The target is Enhancer of yellow 2 transcription factor, from the melanogaster group.

Target sequence: MPNSKETGTDPDPVDDLKLSGSDSVALKDLLQKRLLECGWRKDIEEMIRHTIEERGVANLSRDQLAAEIVPHARALVPDVIKKEMLMRVRAALESSLPPEKN

Starting antibody Fv, numbered sequentially along each chain: VH: EVQLVESGGGLVQPGGSLRLSCAASGFYFKSLVMNWVRQAPGKGLEWVGEIKIKANSYTTHYAESVKGRFTISRDDSKNSLYLQMNSLKTEDTAVYYCARLETRGIDGGGIPSGFDPWGQGTTVTVSS VL: DIVMTQTPLSLSVTPGQPASISCKSSQSLVLSEGTTLLNWVLQKPGQSPQRLIYEVSKRASGVPDRFSGSGSGTDFTLKISRVEAEDVGVYYCMQLFSLPTFGQGTKLEIK

A model of the two together, with the target as the first chain:
């Protein structure tokens, strides 16, 4: 079969691209702004406090606390923010693709 | 200690309504998807529905057998889960459990690992 | 909806002997990243259900190593190497690949 390229699963050309440094900084700043606006940081602070109260300060290293909190912190990121960031990353990568034909 | 306690069960006639509550303690309730599961007398377990978290816009899903009649809600400030049951039928007679959906930690990206814990259940009897 | 079919529905075992319970799903439970979302749940007499096994073969905390799960895709097995009196109850398989569904349950008794 000369056409064994996985047509429905071919890599998107965008997958081979990397964000520019300026795009990366701008996207990080936007994400931080969105997370602050939605109250995400306040929710994380509350979760950290709850975890410390349950375990006791003497029973947790900084690394242990981070390992426990980070997965839940990711879960608390609103879906609308995740979707906005993914859309903007894809748009930024696609804007760097060369035109296809004359 | 991690606990879930259901309440609000009772006897009601067909066509009636009842609201169940589930009080959670011992874990950070706001970050976890919550579920209702029921068990009719002498029968197996039947999933009723789920409610996701604020990050997921509190999206709900229901078993076909209860869709349109039951509504799941949560109050994160009170660590409480609710099941509003309307247009009750005799086949809704069951013990109702609330259950926490646990997910895998750092590596999971939200991969579910099962229901743990389960509450002790509250009994609903729909009978004329 | 994914249908979960358990066999046998009832099992009577002499203490110290092995037990085996089969569960078959109507479709694959394997996520695109490779994880298989099959659970086993135990309900002891007069108690609430409790998680026993997740991801086919991983034991929940506090579950003795005489419990083991195996299987792939659509065919799964729960084994108890040596049944003890405390193992009496109803065993359910459950899938989390889509909206959760349970098998019919297998009642384990001591004879």
């Amino acid at each position: 079969m000369p056409n064994s390229k996985e047509t429905g699963t071919d890599p998107d050309p965008v997958d081979d691209l990397k964000l520019s440094g300026s795009d990366s900084v701008a996207l990080k700043d936007l994400l931080q702004k969105r997370l602050l606006e939605c109250g995400w940081r306040k929710d994380i602070e509350e979760m950290i406090r709850h975890t410390i109260e349950e375990r006791g300060v003497a029973n947790l290293s900084r690394d242990q606390l981070a390992a426990e909190i980070v997965p839940h912190a990711r879960a608390l990121v609103p879906d609308v923010i995740k979707k906005e960031m993914l859309m903007r990353v894809r748009a930024a990568l696609e804007s760097s693709l060369p035109p296809e034909k004359n | 200690e991690v606990q879930l306690v259901e309440s609000g069960g009772g006897l009601v006639q067909p066509g009636g309504s009842l609201r169940l509550s589930c009080a959670a303690s011992g874990f950070y309730f706001k970050s976890l998807v919550m579920n209702w599961v029921r068990q009719a007398p002498g029968k197996g377990l039947e999933w009723v529905g789920e409610i996701k978290i604020k990050a997921n816009s509190y999206t709900t899903h229901y078993a076909e057998s209860v869709k349109g009649r039951f509504t799941i809600s949560r109050d994160d400030s009170k660590n409480s889960l609710y099941l509003q049951m309307n247009s009750l039928k005799t086949e809704d007679t069951a013990v109702y459990y609330c259950a926490r959906l646990e997910t895998r930690g750092i590596d999971g990206g939200g991969i579910p690992s099962g229901f743990d814990p389960w509450g002790q259940g509250t009994t609903v009897t729909v009978s004329s | 909806d994914i249908v979960m079919t358990q066999t046998p529905l009832s099992l009577s075992v002499t203490p110290g002997q092995p037990a085996s319970i089969s569960c078959k799903s109507s479709q694959s439970l394997v996520l695109s990243e490779g994880t298989t979302l099959l659970n086993w749940v135990l309900q002891k007499p007069g108690q609430s259900p409790q998680r026993l096994i997740y991801e086919v073969s991983k034991r929940a905390s506090g579950v003795p190593d005489r419990f083991s799960g195996s299987g792939s895709g659509t065919d799964f097995t729960l084994k108890i190497s040596r049944v003890e009196a405390e193992d009496v109850g109803v065993y359910y398989c459950m899938q989390l690949f889509s909206l959760p569904t349970f098998g019919q349950g297998t009642k384990l008794e001591i004879k």

All structures and binding effects here are computed rather than measured, and could be mistaken.

## Candidate 1: H:Ala55 and H:Gly105

Following H:Ala55 to Lys and H:Gly105 to Val, the complex shows impaired predicted binding (H: and L: mark the antibody's heavy and light chains; target residues have no prefix). In the starting design, our first incumbent, H:Ala55 of CDR-H2 rests on Leu76 and makes a backbone-to-backbone hydrogen bond with Asp79, while H:Gly105 of CDR-H3 grazes Pro71. The variant cannot be placed reliably, so crowding by either larger side chain is only an inference.

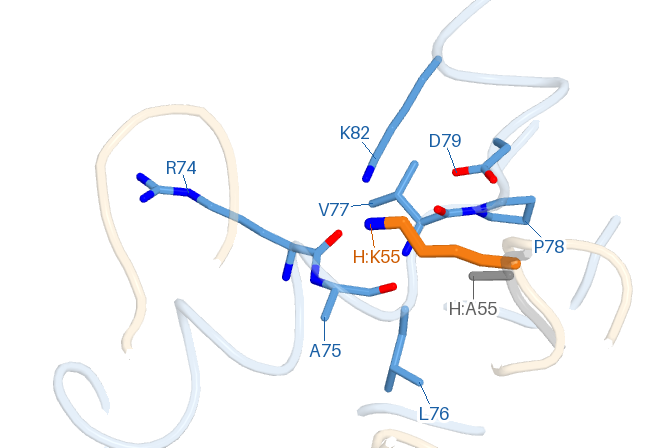
H:Ala55 to Lys overlaid on the incumbent's pose near Leu76 and Asp79, with the old side chain gray, the new one orange and target residues blue. Throughout, dashed lines are the polar contacts of just the one model drawn; a bond that most other predictions lack is treated as absent in the text.

## Candidate 2: H:Phe27, H:Asn56 and H:Gly105

Due to H:Phe27 to Ser, H:Asn56 to Leu and H:Gly105 to Leu, the modelled interaction is severely undermined. H:Phe27 of CDR-H1 only brushes His50, as H:Gly105 does Pro71, but H:Asn56 hydrogen-bonds to Asp79. A leucine side chain cannot make that bond, which may contribute, though no dependable pose emerges to show it.

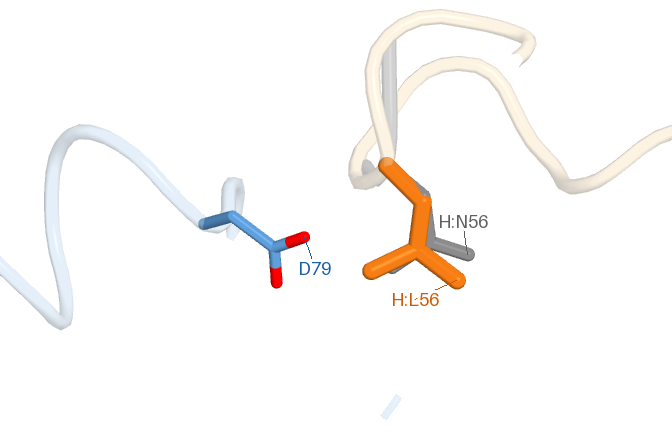
H:Asn56 to Leu beside Asp79, overlaid on the incumbent's pose.

## Candidate 3: H:Ile53

The predicted affinity conferred by H:Ile53 to Val trails far behind the incumbent's. This CDR-H2 isoleucine lightly touches Ala75 and Leu76, and with one carbon fewer the binding mode becomes uncertain. Its reach may matter, but such faint contacts hardly explain so large a loss.

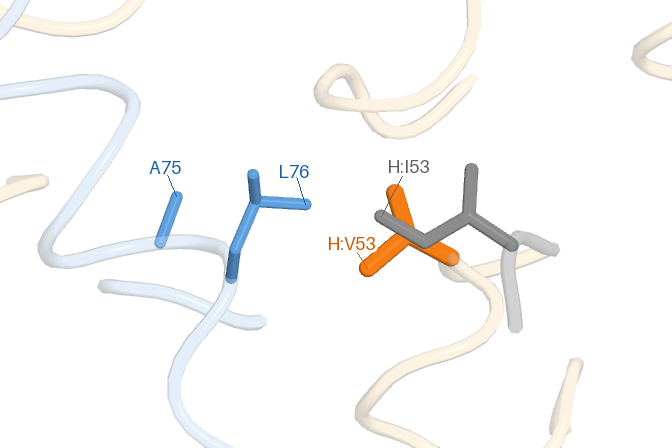
H:Ile53 to Val beside Ala75 and Leu76.

## Candidate 4: H:Ala55

Following H:Ala55 to His, computed binding is greatly impaired. The alanine's methyl lies against Leu76 while its backbone is held close to Asp79, and the histidine variant finds no convincing pose. With the position now isolated, I suspect that this close approach leaves no room for a ring.

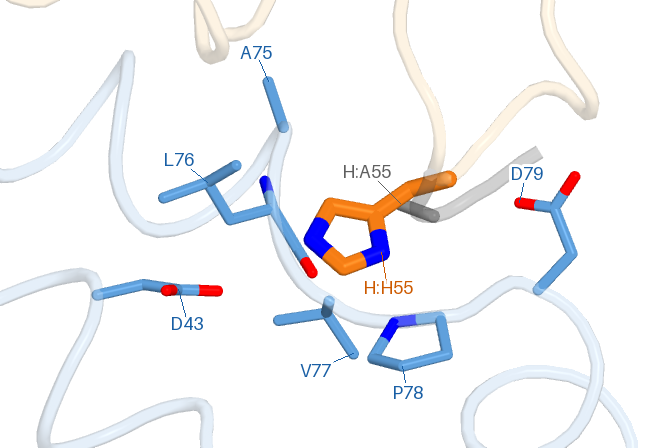
H:Ala55 to His near Leu76, Pro78 and Asp79.

## Candidate 5: H:Tyr28, H:Asn56 and H:Leu101

Due to H:Tyr28 to Arg, H:Asn56 to Leu and H:Leu101 to Asp, the predicted interaction is badly undermined. In the incumbent, H:Tyr28 of CDR-H1 lies along a helix against Glu46, Met47 and His50, hydrogen-bonding to Glu46 and the Asp43 backbone. H:Leu101 has no lasting contact.

Arginine might suit the nearby acids, but it probably replaces the ring's packing poorly, and leucine again removes the amide that bonds to Asp79. Without a trustworthy pose, these remain guesses.

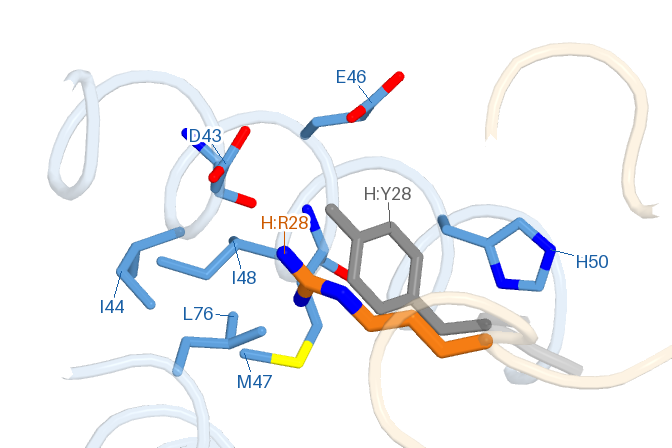
H:Tyr28 to Arg overlaid on the incumbent's pose near Asp43, Glu46, Met47 and His50.

## Candidate 6: H:Gly26, H:Ser31 and H:Asn56

With H:Gly26 to Asn, H:Ser31 to Glu and H:Asn56 to Arg, expected affinity falls far below the incumbent's. The glycine skims His50 and Glu54, the serine sits against Leu76, and the asparagine bonds to Asp79. The variant's placement is unresolved. A carboxylate against leucine could be costly, and arginine may be too long for its site despite the complementary charge.

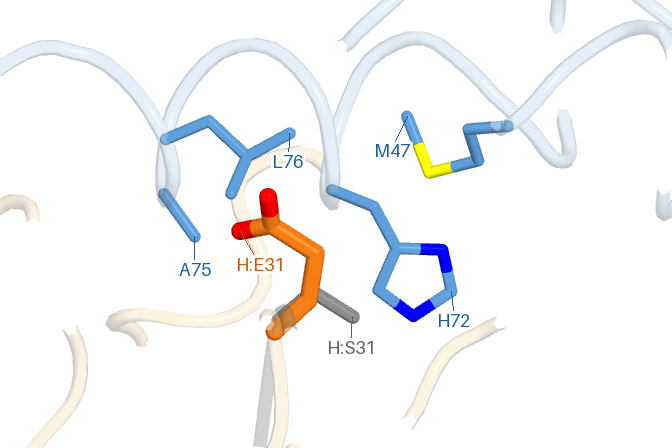
H:Ser31 to Glu overlaid on the incumbent's pose near Met47, His72 and Leu76.

## Candidate 7: H:Ser31 and L:Leu31

Following H:Ser31 to Ile and L:Leu31 to Phe, the complex shows weaker predicted binding. Isoleucine looks a natural partner for Leu76, the serine's neighbour, yet no reliable pose results. Its branched side chain may be too bulky. L:Leu31 of CDR-L1 makes no consistent target contact, but an indirect effect there remains possible.

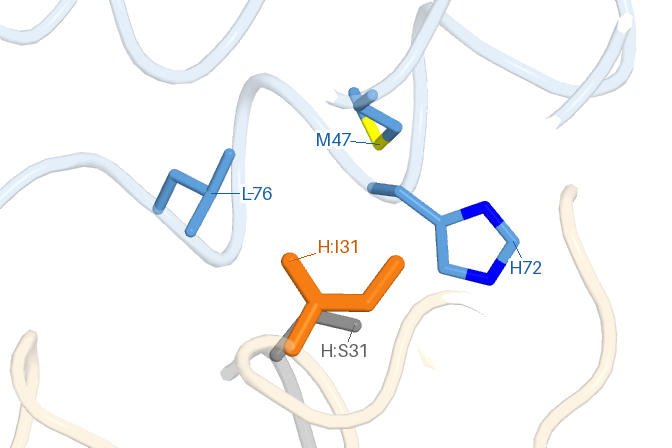
H:Ser31 to Ile among Met47, His72 and Leu76.

## Candidate 8: H:Leu32 and H:Gly110

Due to H:Leu32 to Tyr and H:Gly110 to Tyr, the modelled interaction is reinforced, and this candidate becomes the incumbent. Neither original residue engages the target steadily. Now H:Tyr32 in CDR-H1 packs against His72 and hydrogen-bonds to it, while H:Tyr110 in CDR-H3 covers Ala75. The pose shifts, and H:Ile53 also settles onto Ala75.

Tyrosine offers a flat surface and a polar tip, which plausibly suits a helix presenting both alanine and histidine. The credit belongs to the pair.

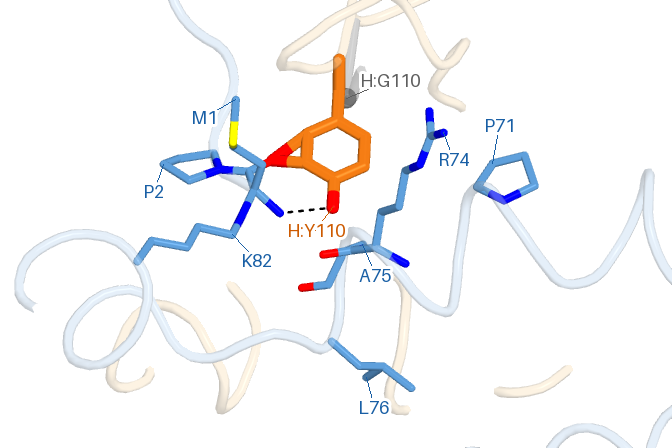
H:Gly110 to Tyr near Pro71, Arg74, Ala75 and Leu76.

## Candidate 9: H:Ala55, L:Glu33 and L:Ser98

The computed affinity conferred by H:Ala55 to Tyr, L:Glu33 to Asn and L:Ser98 to Tyr trails the new incumbent's by a wide margin. Neither light-chain residue holds the target in the incumbent, whereas H:Ala55 meets Leu76 and Asp79. As with lysine and histidine, a larger residue here accompanies an ill-defined pose, making crowding the likeliest explanation.

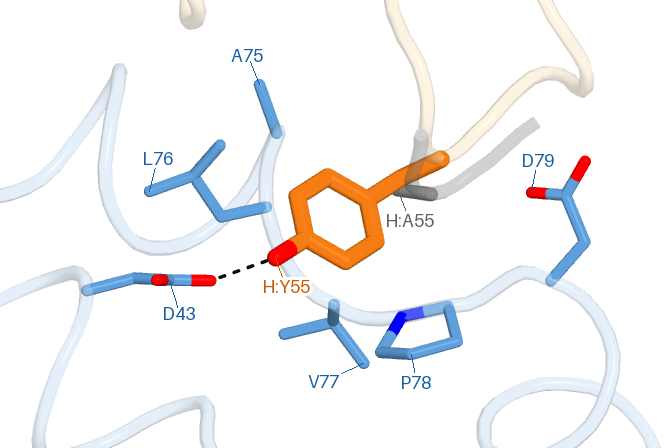
H:Ala55 to Tyr near Leu76, Pro78 and Asp79.

## Candidate 10: H:Ile106, H:Gly109 and H:Pro112

Following H:Ile106 to Asn, H:Gly109 to Asn and H:Pro112 to Thr, predicted binding improves, and all three CDR-H3 mutations are carried forward. A glancing contact with Arg74 passes from H:Ile106 to H:Asn109, while H:Thr112, like the proline, has no steady partner.

The more telling changes are next door. As the pose shifts, H:Gly108 gains a backbone hydrogen bond to Arg74 and H:Tyr110 reaches Pro71. The mutations probably act by reshaping the loop.

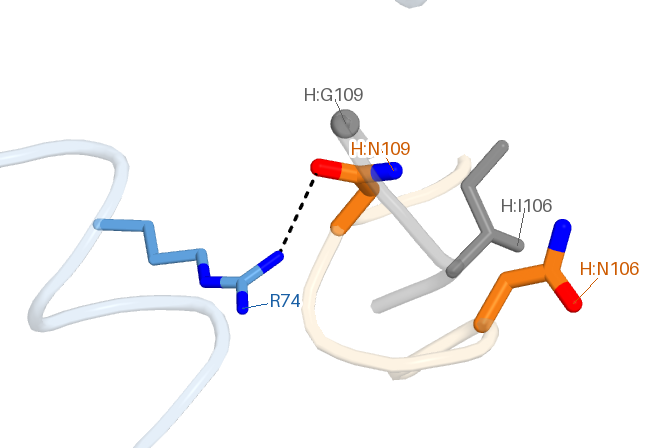
H:Gly109 to Asn and H:Ile106 to Asn near Arg74, with the previous binder overlaid on the new pose.

## Candidate 11: H:Leu101, H:Asp107 and L:Ser98

With H:Leu101 to Asp, H:Asp107 to Gly and L:Ser98 to Val, the predicted strength of the interaction is essentially undisturbed, so the incumbent stays. None of these positions has a persistent target contact before or after. The pose moves and H:Gly108 loses its bond to Arg74, suggesting that this bond is dispensable or its loss is offset.

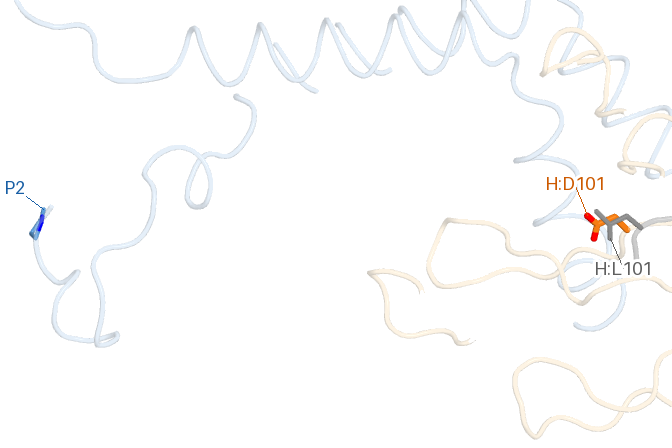
H:Leu101 to Asp, shown with the target's Pro2.

## Candidate 12: H:Thr103

The predicted affinity conferred by H:Thr103 to Ile exceeds the incumbent's, and the mutation is kept. This CDR-H3 threonine hydrogen-bonds to His72; isoleucine gives that up and packs against both Pro71 and His72. Both side chains are beta-branched, so the main change is a larger, nonpolar surface. Covering those rings seems worth more than a hydrogen bond that must compete with water.

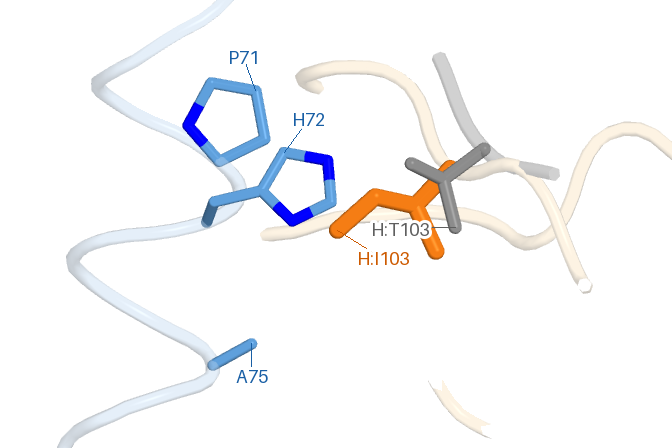
H:Thr103 to Ile beside Pro71, His72 and Ala75.

## Candidate 13: H:Ser31 and H:Asn109

Following H:Ser31 to Ile and H:Asn109 to Gly, modelled binding is impaired. By now H:Ser31 hydrogen-bonds to His72 through both backbone and side chain. Isoleucine keeps the packing against His72 and Leu76 and adds Met47, but loses those bonds.

Elsewhere, H:Lys30 switches its salt bridge from Glu46 to Asp43, H:Tyr28 loses its bond to Glu46, and H:Ile53 comes off Ala75. New backbone bonds from H:Gly109 and H:Asn106 to Arg74 apparently do not compensate. Together with candidate 7, this points toward the isoleucine, though neither isolates it.

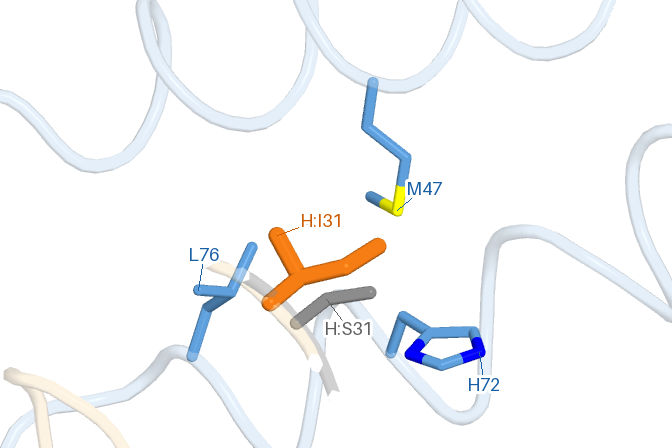
H:Ser31 to Ile beside Met47, His72 and Leu76.

## Candidate 14: H:Phe27

Due to H:Phe27 to Pro, the computed interaction is severely undermined. Proline sits more firmly against His50 than phenylalanine does, but neighbouring H:Tyr28 loses its bond to Glu46 and its packing against Glu46 and His50, engaging Thr51 and Glu68 instead. Proline's constrained backbone, or the missing aromatic ring, probably rearranges CDR-H1 and displaces the tyrosine.

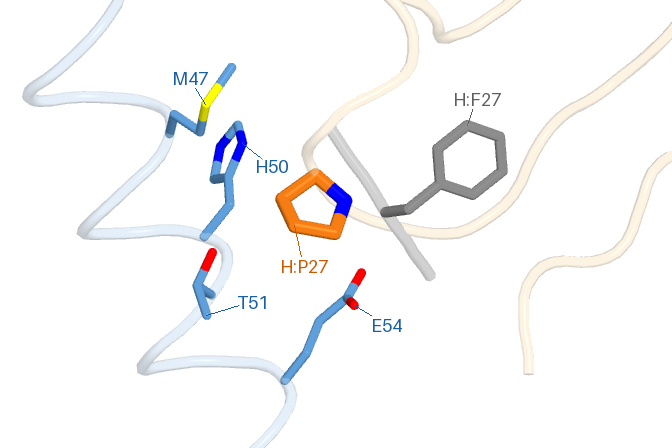
H:Phe27 to Pro near Met47, His50, Thr51 and Glu54.

## The final design and the target's preferences

Candidate 12 is the best overall, with predicted binding far better than the start's. It carries H:Leu32 to Tyr, H:Thr103 to Ile, H:Ile106 to Asn, H:Gly109 to Asn, H:Gly110 to Tyr and H:Pro112 to Thr.

Final sequence: VH: EVQLVESGGGLVQPGGSLRLSCAASGFYFKSYVMNWVRQAPGKGLEWVGEIKIKANSYTTHYAESVKGRFTISRDDSKNSLYLQMNSLKTEDTAVYYCARLEIRGNDGNYITSGFDPWGQGTTVTVSS VL: DIVMTQTPLSLSVTPGQPASISCKSSQSLVLSEGTTLLNWVLQKPGQSPQRLIYEVSKRASGVPDRFSGSGSGTDFTLKISRVEAEDVGVYYCMQLFSLPTFGQGTKLEIK

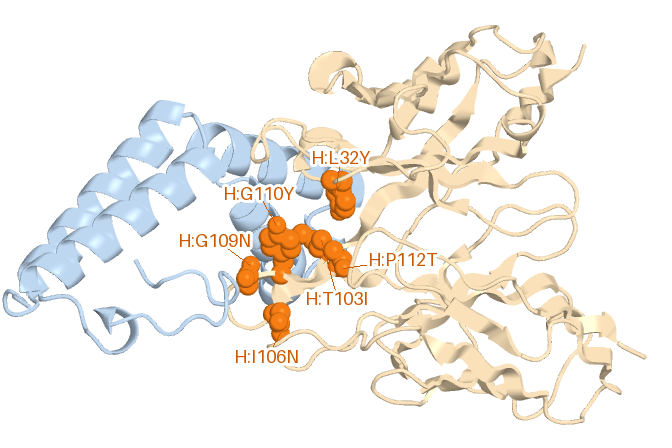
The final complex, with the target pale blue, the binder pale orange and side chains that differ from the start as orange spheres.

The predictions favor an interface carried by the heavy chain, with L:Ser32 adding a hydrogen bond to Glu6. The helix spanning Asp43 to His50 suits an aromatic ring with a hydroxyl at H:Tyr28 and a positive charge at H:Lys30. The stretch from Pro71 to Leu76 suits aromatic and aliphatic packing from H:Tyr32, H:Ile53, H:Ile103 and H:Tyr110, with CDR-H3 shaped to approach Pro71 and Arg74. Compact residues appear preferred at H:Ser31, which bonds to His72, and at H:Ala55 and H:Asn56, which hold Asp79.

The same predictions argue against enlarging H:Ala55, shortening H:Ile53 or replacing H:Phe27 with proline. Less certainly, since these mutations always come with others, they also disfavor bulkier replacements for H:Ser31 and the loss of H:Tyr28 or H:Asn56.